Client: The target is the flagellar FliJ protein from Eubacteriales, with this sequence: MSKFKFTLEPILSLRQNTEDLCKRELGICLNEKAKLDEQYEKLIAVRNEILEAMRPENNQVLDIERLKYYKSYDETIKMQQMQLAKMLRQLEETIDEKKEALKEAVKEKKILENLKELHYADFIEVCKKEEQQLVDELVAYKYSQKDEGE

The starting minibinder is: MSRKERRRILLELAFMIIVRQIEKVGDTEQTEKLIKEYEEMKKDGSDPYEAMEEILEKLAEKLPRLMEEKERR

The predicted pose of the binder on its target:
């Protein structure tokens, strides 16, 4: 009985390589997003500290120089936050594109895997038929020997 | 759905996948040859399953070499 060989295995290998490339490209983008998300969270924390520093205490006279300083500082942080938000939106579009490419690559590989499964099932059925034929031949031989020995 | 029908569908999908792969690498001549060969086989009225499997087996023999030559172009 011969071993199973899938004649389209080189094509399946190309599909696997494509899927692996798509996974790697998506992973790179997701790592960058995590870095930008962390930077964005840090800026939120900084802005909250600025707002707290500007909060007047009971009966406290407003210090205009202090308020001017913190307001200017908050505007700087706000600009950085807006830049990060823009970068995050652009990166999310790229991530969505990479996700769709990966979904397509997985689908394409699955088609070849399903075809391989069908070919393997056919191979197993052939093996079962050949085994049964051998058994039938052995039974027939046993009967011919039994007739002679009896 | 019968096993034969499922096999036909999978082969047709596999053929289209490979045609798209070659097109993405920019081998327009090979892409046009494959499409023409497929259309001629459908025209003959022969079973598309057998025709597609024969084409795919030929491609499996030479496609890795074609991809190596055209990769990164």
């Amino acid at each position: 009985m011969s071993k199973f060989k899938f004649t389209l295995e080189p094509i399946l290998s190309l599909r696997q390589n494509t899927e692996d490339l798509c996974k790697r490209e998506l992973g790179i983008c997701l790592n960058e997003k995590a870095k930008l998300d962390e930077q964005y969270e840090k800026l939120i924390a900084v802005r909250n500290e600025i707002l707290e520093a500007m909060r007047p205490e009971n009966n406290q006279v407003l210090d205009i120089e202090r308020l001017k300083y913190y307001k200017s500082y908050d505007e700087t942080i706000k600009m950085q936050q807006m830049q990060l938000a823009k970068m995050l939106r652009q990166l999310e579009e790229t991530i969505d594109e990479k996700k769709e490419a990966l979904k397509e690559a997985v689908k394409e590989k699955k088609i070849l895997e399903n075809l391989k499964e069908l070919h393997y099932a056919d191979f197993i059925e052939v093996c079962k038929k050949e085994e049964q034929q051998l058994v039938d031949e052995l039974v027939a031989y046993k009967y011919s020997q039994k007739d002679e020995g009896e | 759905m019968s096993r034969k029908e499922r096999r036909r569908i999978l082969l047709e999908l596999a053929f289209m996948i490979i045609v798209r792969q070659i097109e993405k690498v920019g081998d327009t001549e090979q892409t046009e040859k494959l499409i023409k060969e497929y259309e001629e086989m459908k025209k003959d009225g022969s079973d598309p399953y057998e025709a597609m499997e024969e084409i795919l087996e030929k491609l499996a023999e030479k496609l890795p070499r074609l991809m190596e030559e055209k990769e990164r172009r």

Consultant: Every structure and every effect on binding described here is computed, not measured.

Client: The first trial changes the binder's Leu10 to Val and Leu11 to Met. Leu10 sits against the target's Ile111, Asn114, Leu115 and Leu118, and Leu11 against Leu115. How would you describe the impact on binding?

Consultant: Negative, the predictions say, with no reliable bound arrangement. The shorter, branched valine may fill that largely hydrophobic patch poorly, but the two substitutions cannot be separated here. The starting design remains the template, the best so far and the base for the next trial.

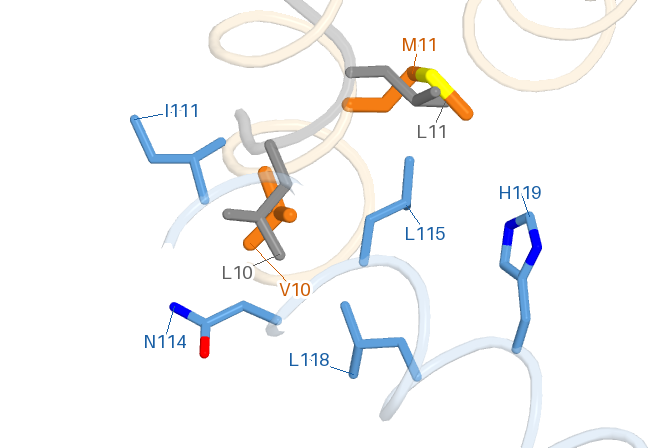
Leu10 to Val and Leu11 to Met near the target's Ile111, Leu115 and Leu118, with old side chains gray, new ones orange and target residues blue. In every panel, a dashed line is a polar contact in that particular model; the text counts only contacts that most of the models share.

Client: Ala60, in the binder's third helix, touches the target's Leu8, Pro10 and Ile11. If the template acquires Ala60 to Ser, which way does binding move?

Consultant: Probably nowhere; the prediction stays flat. Serine keeps Leu8 and hydrogen-bonds to the target's Thr7 backbone, perhaps offsetting the nonpolar contacts it gives up. The template keeps alanine.

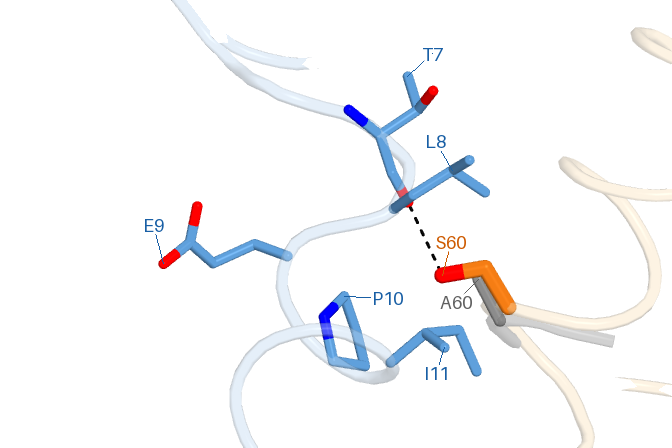
Ala60 to Ser beside the target's Thr7, Leu8, Pro10 and Ile11.

Client: Arg3, in the binder's first helix, rests on the target's Leu118 and forms a salt bridge with Asp122. What's the effect of Arg3 to Asn?

Consultant: Neutral, as modelled. Asparagine makes no lasting contact, so this salt bridge at the interface's edge seems dispensable. The template is unchanged.

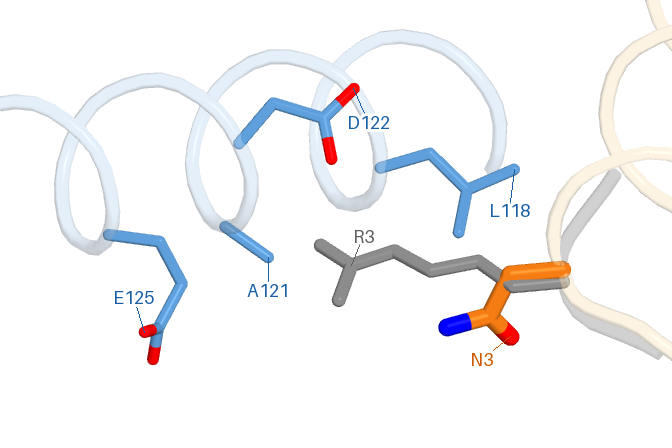
Arg3 to Asn near the target's Leu118 and Asp122.

Client: The binder's Arg20, further along that helix, pairs with the target's Glu104. How would you describe the impact of Arg20 to Ile?

Consultant: Negative, by prediction. Isoleucine loses the salt bridge and finds no stable partner. This acidic spot probably calls for a long, positive side chain, and arginine stays.

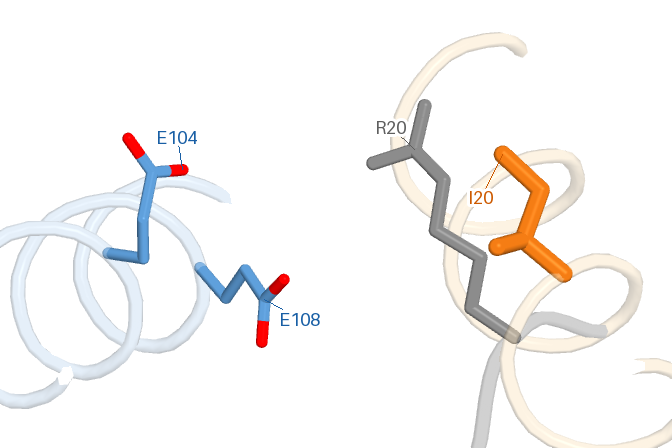
Arg20 to Ile opposite the target's Glu104 and Glu108.

Client: Back to the binder's Arg3, with its contacts to Leu118 and Asp122. With Arg3 to Lys, where does binding go?

Consultant: It is expected to stay level. Lysine, also long and positive, preserves both contacts. Since asparagine does about as well without them, the position looks permissive. The template stands.

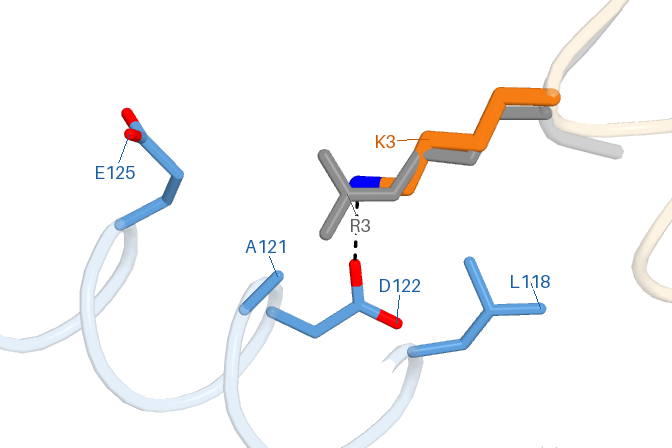
Arg3 to Lys near the target's Leu118 and Asp122.

Client: Next come Arg20 to Pro and Leu63 to Tyr. In the template, Arg20 pairs with the target's Glu104, and Leu63, in the third helix, touches the target's Leu14. What's the effect?

Consultant: Strongly negative in the predictions, with no dependable pose. Proline removes the charge and tends to disrupt a helix, while tyrosine may crowd Leu14. Either could be responsible, and neither is kept.

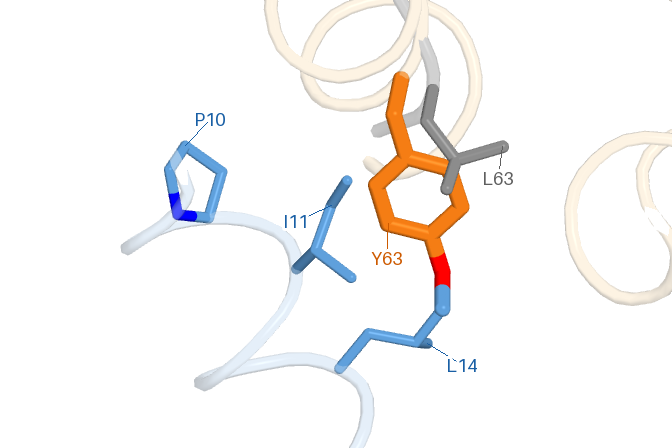
Leu63 to Tyr beside the target's Pro10, Ile11 and Leu14.

Client: The binder's Arg7 lies against the target's His119, hydrogen-bonds to it and forms a salt bridge with Asp122. How would you describe the impact of Arg7 to Asn?

Consultant: Negligible, going by the prediction. Asparagine retains only the hydrogen bond to His119, suggesting that this bridge to Asp122 is also optional. The template keeps arginine.

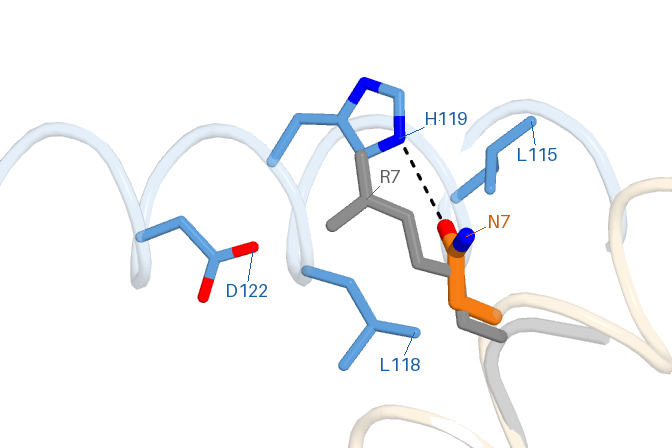
Arg7 to Asn near the target's His119 and Asp122.

Client: Leu56, in the binder's third helix, touches the target's Leu8. If the template acquires Leu56 to Tyr, which way does binding move?

Consultant: Probably nowhere, as computed. Tyrosine meets the target's Pro10 and Ile11 instead, and the pose shifts. The binder's Tyr49 and Glu53 gain contacts, its Ala14, Ala60 and Leu63 lose some, and its Lys24 nears the like-charged target Arg15. These changes may cancel out. Leucine stays.

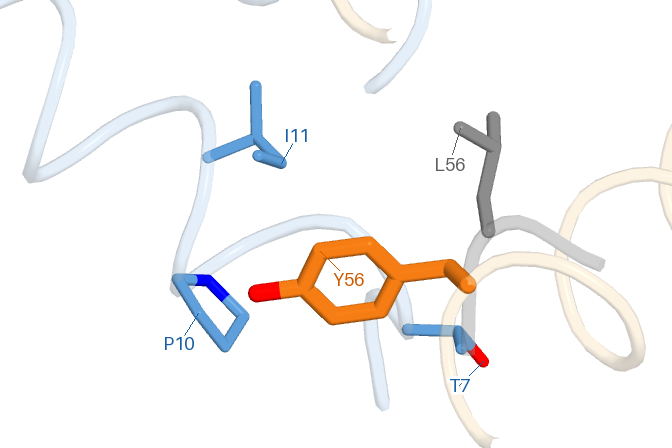
Leu56 to Tyr near the target's Thr7, Pro10 and Ile11, with the old binder laid onto the new pose.

Client: The binder's Leu13 touches the target's Ile111, while its Ile17 touches Arg15, Glu108 and Ile111. What's the effect of Leu13 to Met with Ile17 to Val?

Consultant: Neutral, in the model. Methionine still reaches Ile111, while the shorter valine keeps only Arg15 and Glu108. Both remain hydrophobic, which may explain the tolerance. Neither is carried forward.

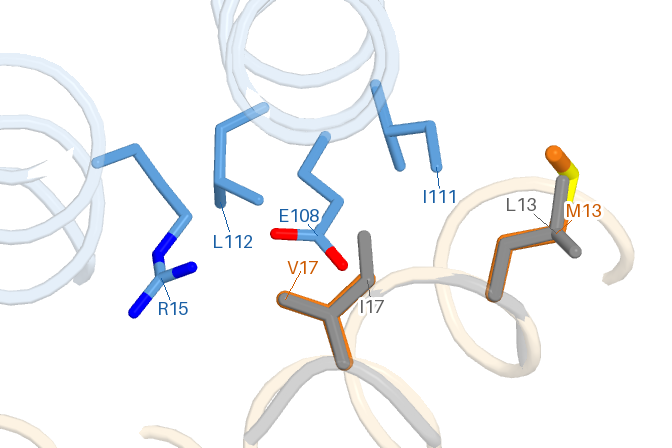
Leu13 to Met and Ile17 to Val near the target's Arg15, Glu108 and Ile111.

Client: Now take Ile17 to Gln with Ala60 to Arg. Ile17 has those same three partners, and Ala60 sits against the target's Leu8, Pro10 and Ile11. How would you describe the impact?

Consultant: Predicted to be heavily negative, and no trustworthy pose emerges. Glutamine brings a polar group into a nonpolar contact, and arginine puts bulk and charge where small residues fit. Both are plausible causes, but neither is isolated. The template holds.

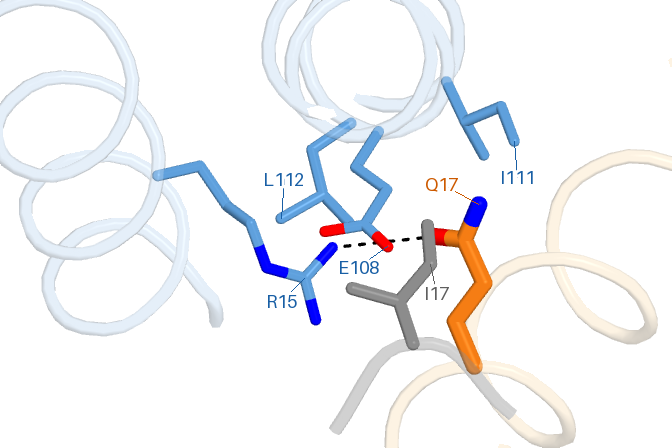
Ile17 to Gln near the target's Arg15, Glu108 and Ile111.

Client: The binder's Leu11 touches the target's Leu115, and its Leu56 touches Leu8. With Leu11 to Met and Leu56 to Trp, where does binding go?

Consultant: The prediction stays flat, so the template does not change. Both new hydrophobic side chains keep those partners, though the binder's Arg6, Ala14 and Ala60 lose contacts. With Met11 tolerated here, Val10 becomes the likelier cause of the first trial's setback.

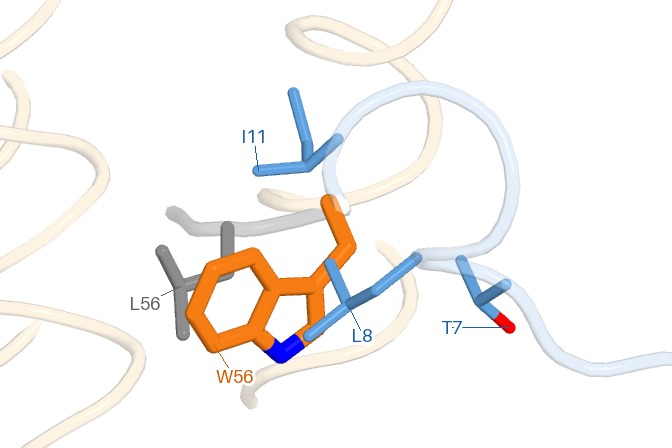
Leu56 to Trp beside the target's Thr7, Leu8 and Ile11.

Client: Glu23, in the binder's first helix, has no consistent contact with the target. What's the effect of Glu23 to Arg?

Consultant: Positive, as predicted, and this becomes the template. Arginine has no consistent contact either. The binder's Arg7 gains the target's Leu118, while its Leu11, Ala14 and Leu56 lose their partners. The contacts don't explain the improvement.

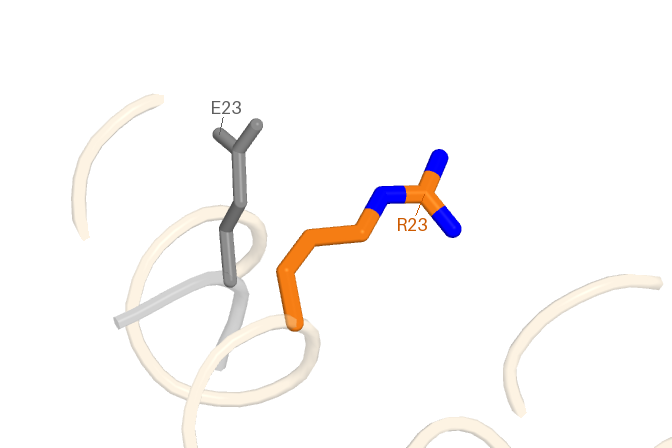
Glu23 to Arg, with no target residue close enough to be drawn.

Client: In this template, Arg20 pairs with the target's Glu108. How would you describe the impact of Arg20 to Tyr?

Consultant: Negative, according to the predictions. Tyrosine finds no lasting partner, and the binder's Ile17 slips off the target's Arg15. As with isoleucine, the missing positive charge is the likely reason. Arginine stays.

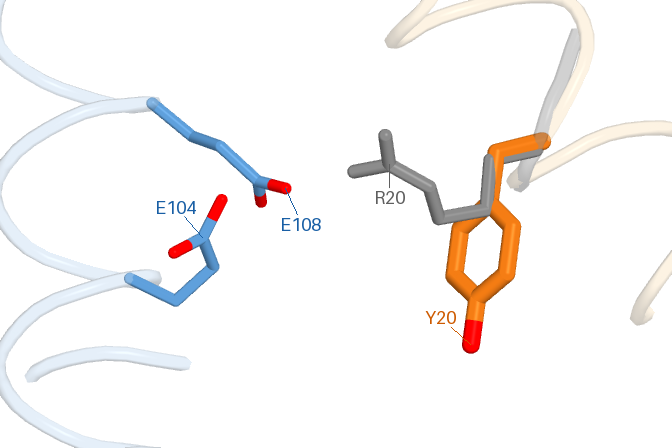
Arg20 to Tyr opposite the target's Glu104 and Glu108.

Client: The binder's Arg7 now rests on the target's Leu118 and pairs with Asp122. If the template acquires Arg7 to Met, which way does binding move?

Consultant: Probably nowhere, as modelled. Methionine gives up the salt bridge but lies against the target's Leu115, Leu118 and His119. This position apparently accepts polar or nonpolar contacts. The template is unchanged.

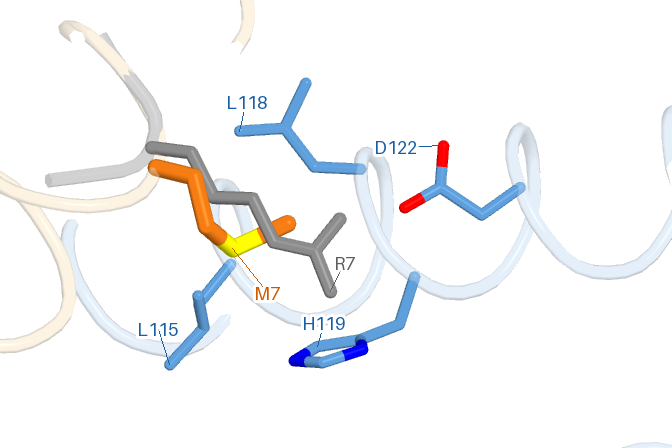
Arg7 to Met near the target's Leu115, Leu118, His119 and Asp122.

Client: The binder's Arg20 pairs with the target's Glu108, while its Gln21 touches Ile11 and hydrogen-bonds to Arg15. What's the effect of Arg20 to Lys with Gln21 to Met?

Consultant: Positive, by prediction, and both join the template. Lysine bridges to both Glu104 and Glu108, and methionine lies against the target's Leu14 and Arg15. The extra charge pairing and the nonpolar packing could each help, so neither substitution gets sole credit.

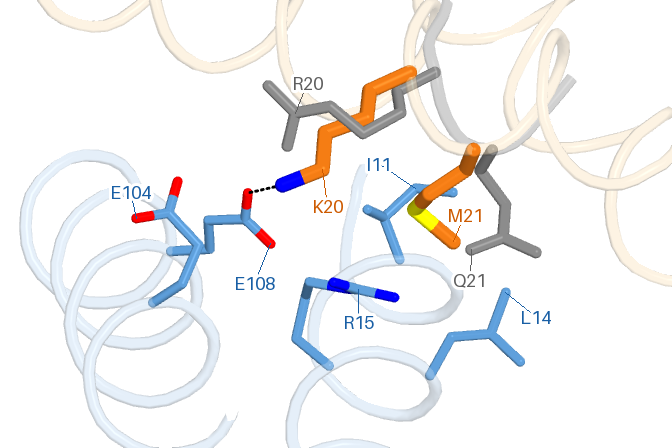
Arg20 to Lys and Gln21 to Met near the target's Leu14, Arg15, Glu104 and Glu108.

Client: Glu53, in the binder's third helix, hydrogen-bonds to the target's His119 in this template. How would you describe the impact of Glu53 to Tyr?

Consultant: Positive, as computed, and it is kept. Tyrosine hydrogen-bonds to the target's Thr7 and presses against Leu8 and His119. The binder's Tyr49 also gains His119, and its Leu56 regains Leu8. A ring with a polar tip probably suits this spot because it can span the target's loop and helix.

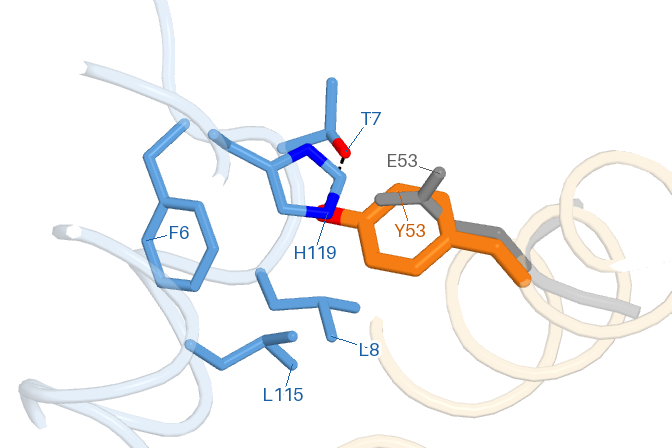
Glu53 to Tyr among the target's Thr7, Leu8 and His119.

Client: Which design is best overall?

Consultant: The one carrying Glu23 to Arg, Arg20 to Lys, Gln21 to Met and Glu53 to Tyr. It is predicted to bind far better than the start, with a confidently modelled interface. Its sequence is: MSRKERRRILLELAFMIIVKMIRKVGDTEQTEKLIKEYEEMKKDGSDPYEAMYEILEKLAEKLPRLMEEKERR

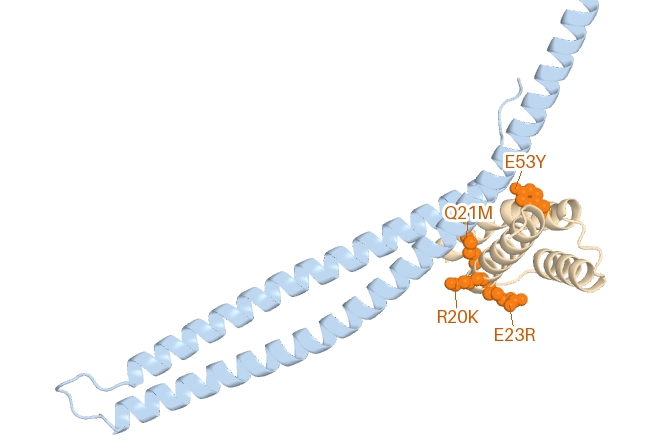
The final complex, with the target pale blue, the binder pale orange and side chains that differ from the start as orange spheres.

Client: What does this target want from a binder?

Consultant: The predictions favor two helices presenting a mostly hydrophobic face. On the first, Leu10, Leu13 and Ile17 gather around the target's Ile111, with Leu10 also covering Leu115 and Leu118. Ile18 and Met21 meet the target's Ile11, Leu14 and Arg15. Position 20 wants a positive side chain facing Glu104 and Glu108. Arginine is favored over glutamate at 23, for unclear reasons.

On the third helix, they favor tyrosine at 53, between the target's Thr7, Leu8 and His119, with a hydrophobic residue at 56, a small one at 60 and leucine at 63. Binder positions 3 and 7 are forgiving, as their bridges to Asp122 can each be lost with little predicted change.

The clearest thing to avoid is an uncharged residue at 20. Valine at 10, proline at 20, glutamine at 17, arginine at 60 and tyrosine at 63 also look risky, though each appears only alongside another substitution.